# Fitting an antibody to a helical surface

The binder covers a helical surface of a bAvd-like domain-containing protein from Candidatus Moranbacteria, where charged side chains lie among aromatic and aliphatic ones. All structures and outcomes here are computed predictions, not measurements.

Target: MPKTDQLPIYLKLWLLLKYSYKMTGNFPRNHKHTIGQDLLNLGWQCIDLIFIINSADNEKKNGSIKQLSLKFDQLKMRFRMVAETEIISPKQLAHIYENYLYPIGDQIGSWQKWAIEEEAKSINNKTINNDADNI

Starting antibody Fv: VH: QVQLQESGPGLVKPSETLSLTCTVSGGSGDFVHWSWIRQPPGKGLEWIGYILGGVLTKYNPSLRSRVTISVDTSKNQFSLKLSSVTAADTAVYYCARLTRGLFGSESESTIWGQGTMVTVSS VL: DIQMTQSPSSLSASVGDRVTITCQASQDILFRLNWYQQKPGKAPKLLIYDASNLYTGVPSRFSGSGSGTDFTFTISSLQPEDIATYYCQQLSSAPWTFGLGTKVDIK

Structure prediction before any mutation:
Amino acid sequence: MPKTDQLPIYLKLWLLLKYSYKMTGNFPRNHKHTIGQDLLNLGWQCIDLIFIINSADNEKKNGSIKQLSLKFDQLKMRFRMVAETEIISPKQLAHIYENYLYPIGDQIGSWQKWAIEEEAKSINNKTINNDADNI
Amino acid sequence: QVQLQESGPGLVKPSETLSLTCTVSGGSGDFVHWSWIRQPPGKGLEWIGYILGGVLTKYNPSLRSRVTISVDTSKNQFSLKLSSVTAADTAVYYCARLTRGLFGSESESTIWGQGTMVTVSS
Amino acid sequence: DIQMTQSPSSLSASVGDRVTITCQASQDILFRLNWYQQKPGKAPKLLIYDASNLYTGVPSRFSGSGSGTDFTFTISSLQPEDIATYYCQQLSSAPWTFGLGTKVDIK
Repeated sequence: MPKTDQLPIYLKLWLLLKYSYKMTGNFPRNHKHTIGQDLLNLGWQCIDLIFIINSADNEKKNGSIKQLSLKFDQLKMRFRMVAETEIISPKQLAHIYENYLYPIGDQIGSWQKWAIEEEAKSINNKTINNDADNI
Repeated sequence: QVQLQESGPGLVKPSETLSLTCTVSGGSGDFVHWSWIRQPPGKGLEWIGYILGGVLTKYNPSLRSRVTISVDTSKNQFSLKLSSVTAADTAVYYCARLTRGLFGSESESTIWGQGTMVTVSS
Repeated sequence: DIQMTQSPSSLSASVGDRVTITCQASQDILFRLNWYQQKPGKAPKLLIYDASNLYTGVPSRFSGSGSGTDFTFTISSLQPEDIATYYCQQLSSAPWTFGLGTKVDIK
């Protein structure tokens, strides 16, 4: 299996996390250690899930990818909140979506569609009274 | 229940600026790709551009030098200006929400206006 | 720019026939492809989003499949009300280009 740090989704999330450290470093003090910290923690949890997904058997990846999708939705909610409370500007939010959040979302979606197919193949190969000798 | 309605002059003289407005009703989210698309008579659809979050624009390279898309949040409107028009710019113009979304399904937030015919003629 | 090659440009079929339309993208667009139906004088209507998802209220005879660069739209049993022009659109990367369209007629 490819190394996790060479996956396109990992590389893009890593860049988002680097951007987020710089962004939250500019937050007002009362927000830096609250929503700022929470946002960074959610970013790290997304990266941790990529490691888990990459190490799972192909037919079992769909469940872990669903967890990544949910965690990524939580991360997006924090970006929306900091924009709605004017901690970051609409221009900053647009930059984050166009360069990071949309591409990452597309990669999660593509990975999930592939994993659903792998799960379906595994089920079909396990016919009645037949234990499939799969990879 | 988001609805989009195009408005503006149906006739524009060559070399002048085509100016259209799309009015948004139904209180959709502000952070979406507000888009313009056109269709010359008897021809296919051409994507013109979008504006995201009222600030970030992307335009079709074939039109980029002549196109401006902007937002008036106080009126729930977004606008298209196309400068230096010619007969080739005669088309039905559609506004649309072609969003990838902030929450929920990106594809279920796709909504088109009814379209407005703009004729470029002396 | 991502080019969308849609074929055929037109077709005629009988009521009840299976109709297949294809779109090929010049680059990988993952699953970011929509299919639209347009009747004369009307705005396009979304039928299929993200390659394979049926939009709410759309009849189940419509379907989509594919990923990457090759995509297929199918009407399993053509009905008289399906006379229209059909377009694909990629939304992977701006400009969000359309296919040239497929005009579907009844014999």

Numbering runs sequentially along each chain. Binder residues are marked heavy or light; all others belong to the target.

## 1. Heavy p.Tyr50Gly + p.Phe103Tyr

Heavy Tyr50 hydrogen-bonds to Glu98, and heavy Phe103 rests against Met77 and Arg80. What happens when one loses its side chain and the other gains a hydroxyl?

The mutant scores far below the starting design and cannot be placed reliably on the target. Losing the Glu98 bond may be responsible, as may crowding from the hydroxyl.

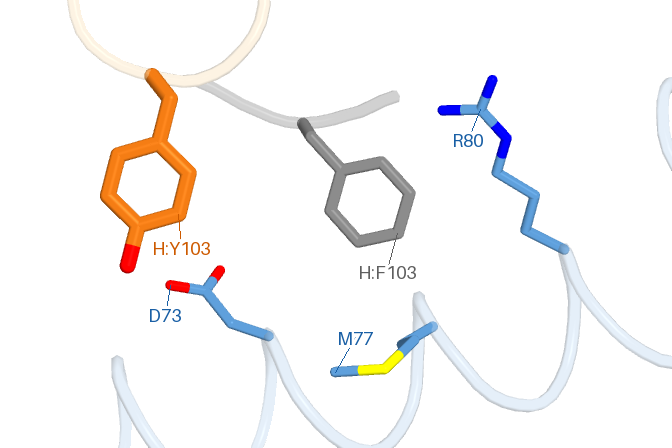
Heavy p.Phe103Tyr overlaid on the earlier pose near Asp73, Met77 and Arg80, with the old side chain gray, the new orange and target residues blue. Each close-up shows one of several predicted models, with close polar atoms joined by dashes; the discussion ignores those that don't recur across predictions.

## 2. Heavy p.Leu102Glu + light p.Phe31Tyr + light p.Ser52Asp

Heavy Leu102 lies against Arg80 and Tyr97, light Phe31 covers Asp106, Gly109, Ser110 and Lys113, and light Ser52 grazes Lys113. How do more polar replacements fare?

They rank better, and all three are carried forward. Heavy Glu102 forms a salt bridge with Arg80, a hydrogen bond to Tyr97 and a backbone hydrogen bond to Lys76. Light Asp52 pairs with Lys113, while light Tyr31 keeps the old ring's contacts. The two new charge pairs plausibly explain the gain.

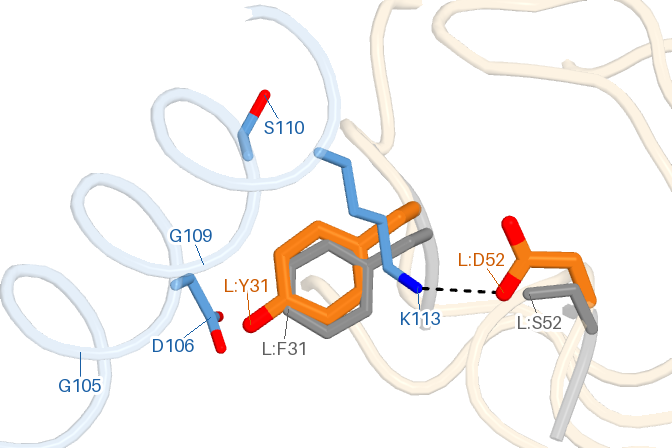
Light p.Phe31Tyr + p.Ser52Asp beside Asp106, Ser110 and Lys113.

## 3. Heavy p.Phe31His + p.Arg100Asp + p.Glu102Leu

Heavy Phe31 touches Leu93, Ala94 and Tyr97; heavy Arg100 pairs with Asp106, and heavy Glu102 with Arg80. What does this rearrangement of charges do?

It ranks far worse than the best design so far, with no dependable binding geometry. Two salt bridges are forfeited, and heavy Asp100 would probably repel Asp106.

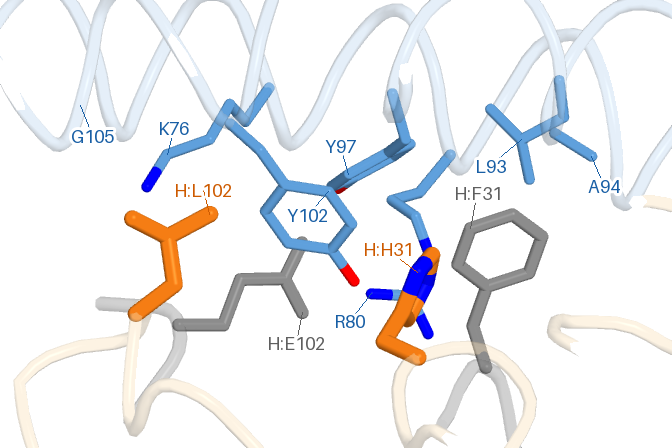
Heavy p.Phe31His + p.Glu102Leu overlaid on the earlier pose near Arg80, Leu93 and Tyr97.

## 4. Heavy p.Leu56Asn + light p.Arg32Ile + light p.Asp50Glu

Heavy Leu56 leans on Glu98, light Arg32 forms a salt bridge with Asp106, and light Asp50 has a backbone hydrogen bond with Lys113. Where does this mutant land?

Far below the best design so far, and its placement is uncertain. Isoleucine cannot pair with Asp106, a likely cost, though the other mutations may contribute.

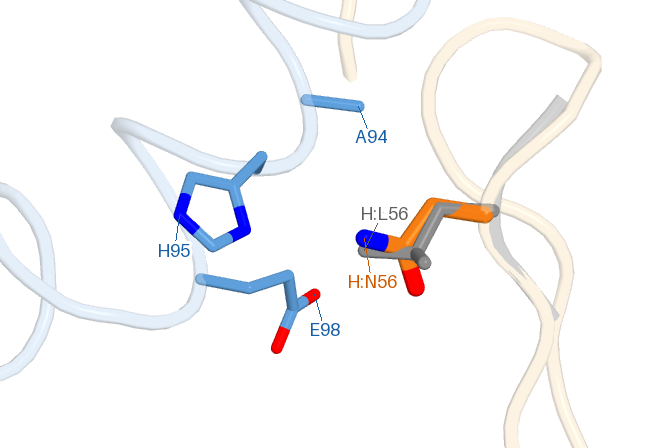
Heavy p.Leu56Asn overlaid on the earlier pose near Ala94, His95 and Glu98.

## 5. Heavy p.Leu56Glu + p.Lys58Glu

Heavy Leu56 contacts Glu98, which heavy Lys58 only brushes. How do two glutamates suit this spot?

The mutant ranks far worse and yields no trustworthy complex. Adding two acids and removing a base beside Glu98 probably creates repulsion.

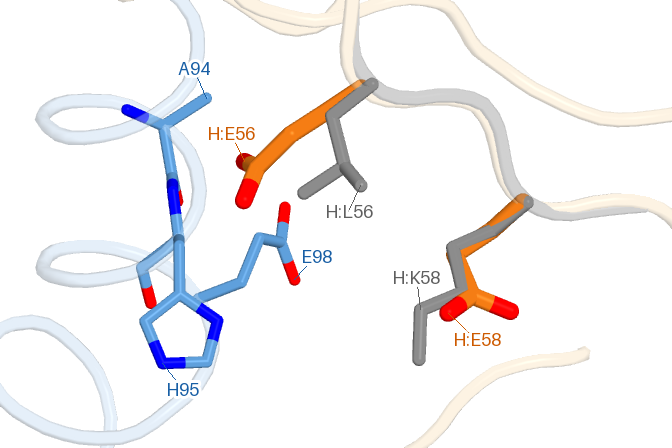
Heavy p.Leu56Glu + p.Lys58Glu overlaid on the earlier pose near Ala94, His95 and Glu98.

## 6. Heavy p.Leu52Met + p.Arg100Tyr + p.Gly104Asn

Heavy Leu52 sits against Ala94 and Glu98, heavy Arg100 pairs with Asp106, and heavy Gly104 makes a backbone hydrogen bond with Asp73. What follows from changing all three?

The design scores far below the best so far, with its docking unresolved. Tyrosine cannot supply arginine's charge, and replacing glycine may strain the loop.

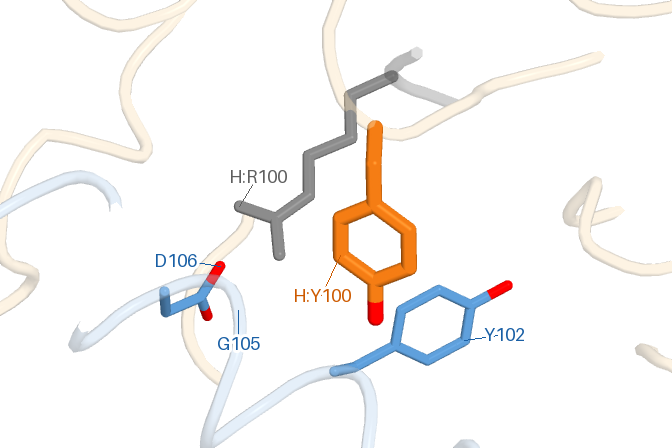
Heavy p.Arg100Tyr overlaid on the earlier pose near Tyr102, Gly105 and Asp106.

## 7. Heavy p.Leu52Phe + heavy p.Glu108Ser + light p.Ser92Tyr

Heavy Leu52 touches Ala94 and Glu98, heavy Glu108 has no lasting target contact, and light Ser92 skims Asp106. What comes of two added rings and one less acid?

This mutant scores above the best design so far and replaces it. Heavy Phe52 keeps both contacts and also reaches Tyr97 and Tyr102, while the other positions gain none. Broader aromatic packing is the likeliest reason, although it is not tested alone.

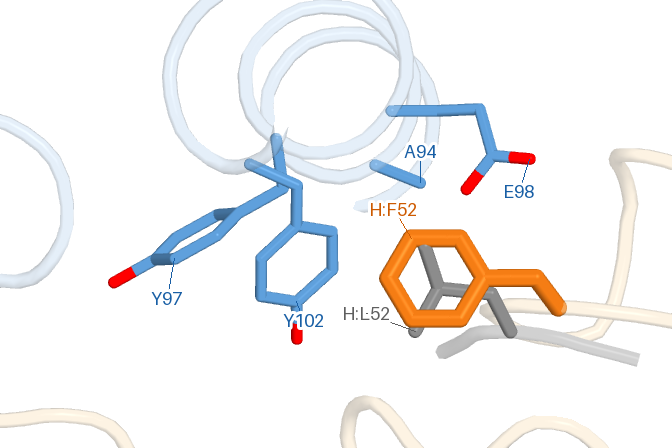
Heavy p.Leu52Phe among Ala94, Tyr97, Glu98 and Tyr102.

## 8. Heavy p.Phe31Leu + p.Ser105Gly + p.Ser107Pro

Heavy Phe31 now meets Leu93 and Tyr97, while neither serine steadily touches the target. Does the ranking move?

It stays about level, so the mutations are not kept. Heavy Leu31 retains only Tyr97. Heavy Glu102 trades its backbone bond with Lys76 for a salt bridge but approaches the like-charged Asp73. Heavy Phe103 gains Gly109, and both it and heavy Gly104 lose Asp73. These shifts may cancel out.

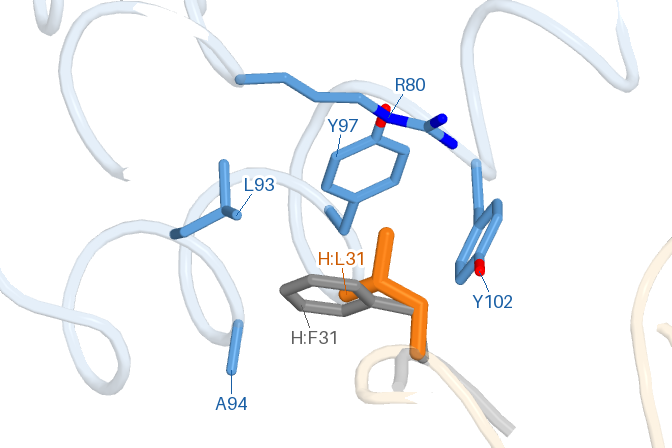
Heavy p.Phe31Leu near Leu93, Ala94 and Tyr97.

## 9. Heavy p.Phe31Leu + p.Ser105Gly

Again heavy Phe31 starts against Leu93 and Tyr97, and heavy Ser105 has no steady partner. What do these two mutations do without the proline?

They rank better and join the best design so far. Heavy Leu31 touches just Tyr97, and heavy Glu102 gains packing against Lys76. These contacts hardly explain the gain, though glycine may help the loop settle. The proline apparently offsets that benefit in the previous mutant.

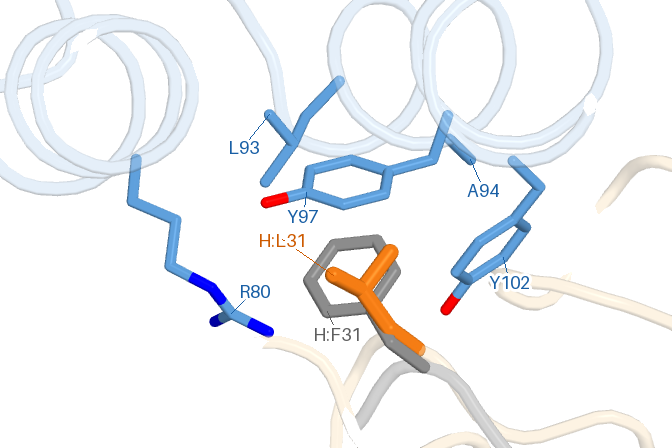
Heavy p.Phe31Leu with Arg80, Leu93 and Tyr97.

## 10. Heavy p.Leu31Pro + light p.Tyr31Thr + light p.Arg32Gly

Heavy Leu31 contacts Tyr97. Light Tyr31 spans Asp106, Gly109, Ser110 and Lys113 and hydrogen-bonds to the Gly105 backbone, while light Arg32 pairs with Asp106. How do smaller residues compare?

They score far below the best design so far, leaving the binder's position in doubt. The light chain gives up a broad ring and a salt bridge, probably weakening its predicted hold.

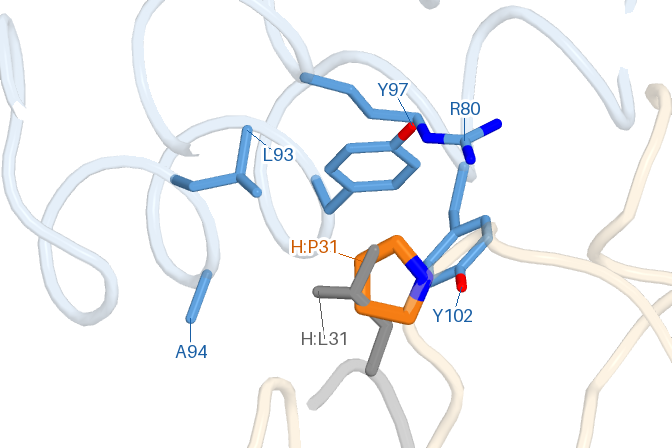
Heavy p.Leu31Pro near Leu93, Ala94 and Tyr97.

## 11. Heavy p.Asp30Glu + p.Phe52Arg + p.Glu102Gln

Heavy Asp30 and heavy Glu102 both pair with Arg80, and heavy Phe52 lies among Ala94, Tyr97, Glu98 and Tyr102. What is the effect of this trio?

The mutant ranks far worse, and no credible arrangement emerges. Glutamine lacks the charge for a salt bridge, and arginine may fit poorly where the ring sat.

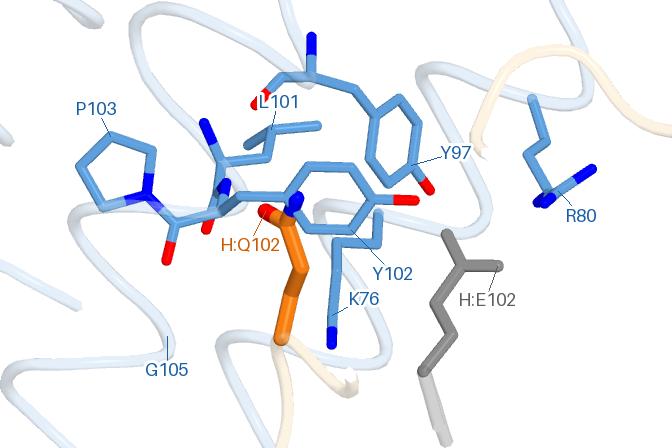
Heavy p.Glu102Gln overlaid on the earlier pose near Lys76, Arg80 and Tyr97.

## 12. Heavy p.Leu98Tyr + p.Thr99Val + p.Ser107Pro

None of these CDR-H3 residues consistently touches the target. What does changing them do?

The mutant roughly ties with the best design so far and is set aside. The replacements make no steady target contacts either, which may explain the tie.

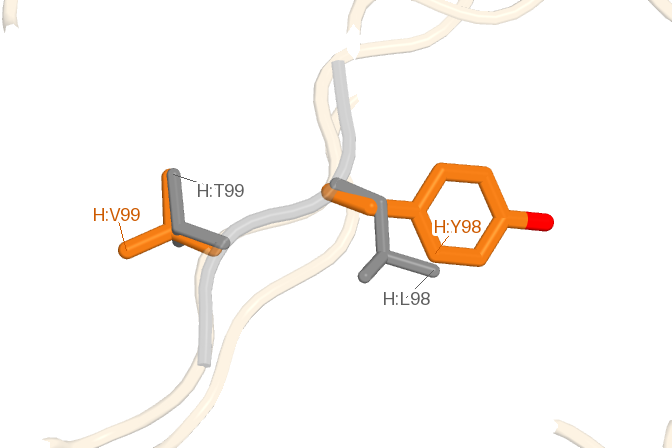
Heavy p.Leu98Tyr + p.Thr99Val, with no target residue close enough to draw.

## 13. Heavy p.Arg100Thr + p.Phe103Asn

Heavy Arg100 lies against Tyr102 and pairs with Asp106; heavy Phe103 covers Asp73, Lys76, Met77 and Arg80. How do short polar side chains perform here?

They rank far worse. Heavy Thr100 makes only a backbone hydrogen bond with Tyr102, and heavy Asn103 merely grazes Asp73 and Lys76. Heavy Glu102 also loses Lys76 and its Arg80 salt bridge, suggesting that the loop's contacts depend on one another.

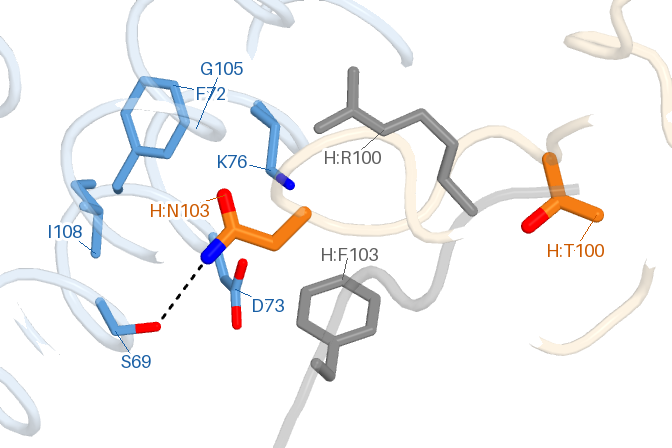
Heavy p.Arg100Thr + p.Phe103Asn near Asp73, Lys76 and Gly105, with the old binder overlaid on the new pose.

## 14. Heavy p.Arg100Asn + light p.Tyr92Phe

Heavy Arg100 engages Tyr102 and Asp106, while light Tyr92 just reaches Asp106 and Gln107. How does this pair rank?

It scores far below the best design so far. Heavy Asn100 holds no steady contact, and light Phe92 still brushes Asp106. Heavy Tyr50 loses its packing with Glu98, and heavy Glu102 loses Lys76. The missing arginine is the likelier cause: every mutant replacing it ranks far worse, though each carries other mutations.

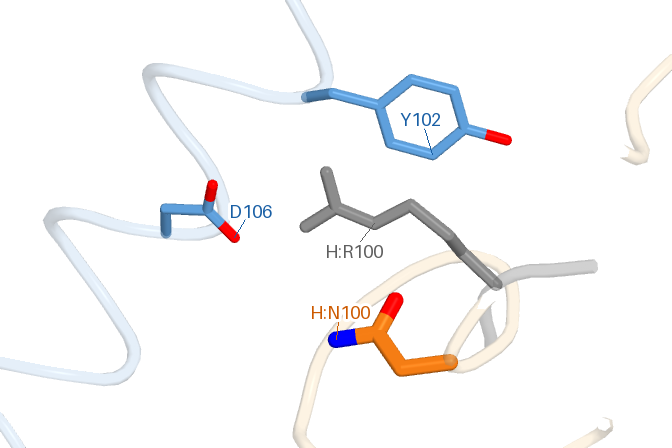
Heavy p.Arg100Asn beside Tyr102 and Asp106.

## What this target wants

The best design overall is mutant 9, which combines the mutations of mutants 2, 7 and 9. It ranks far better than the start, and its interface is predicted with confidence.

Final design: VH: QVQLQESGPGLVKPSETLSLTCTVSGGSGDLVHWSWIRQPPGKGLEWIGYIFGGVLTKYNPSLRSRVTISVDTSKNQFSLKLSSVTAADTAVYYCARLTRGEFGGESSSTIWGQGTMVTVSS VL: DIQMTQSPSSLSASVGDRVTITCQASQDILYRLNWYQQKPGKAPKLLIYDADNLYTGVPSRFSGSGSGTDFTFTISSLQPEDIATYYCQQLYSAPWTFGLGTKVDIK

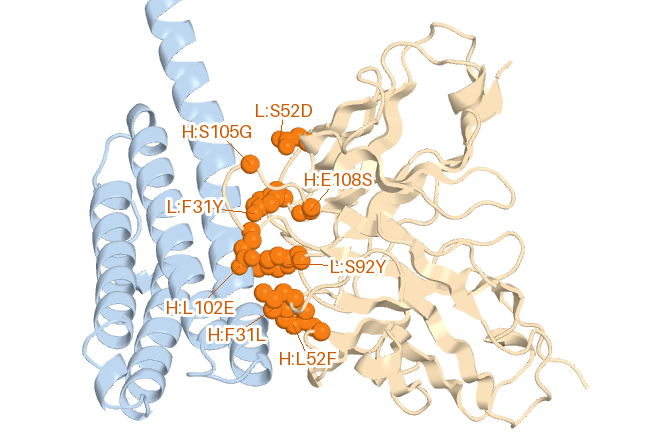
The final complex, with the target pale blue, the binder pale orange and side chains differing from the start as orange spheres.

The predictions favor matched charges: arginines at heavy 100 and light 32 for Asp106, acids at heavy 30 and 102 for Arg80, and an acid at light 52 for Lys113.

They also favor aromatic rings: heavy Phe52 against Tyr97 and Tyr102, heavy Phe103 over Met77 and Arg80, heavy Tyr50 hydrogen-bonded to Glu98, and light Tyr31 along the helix from Gly105 to Lys113. Leucine suffices at heavy 31, and the favored CDR-H3 has glycines at heavy 104 and 105.

The predictions argue against placing acids beside Glu98 or Asp106, removing the salt bridges, or shrinking the rings at heavy 50, heavy 103 and light 31. Because the mutations come in groups, each single-position preference remains an inference.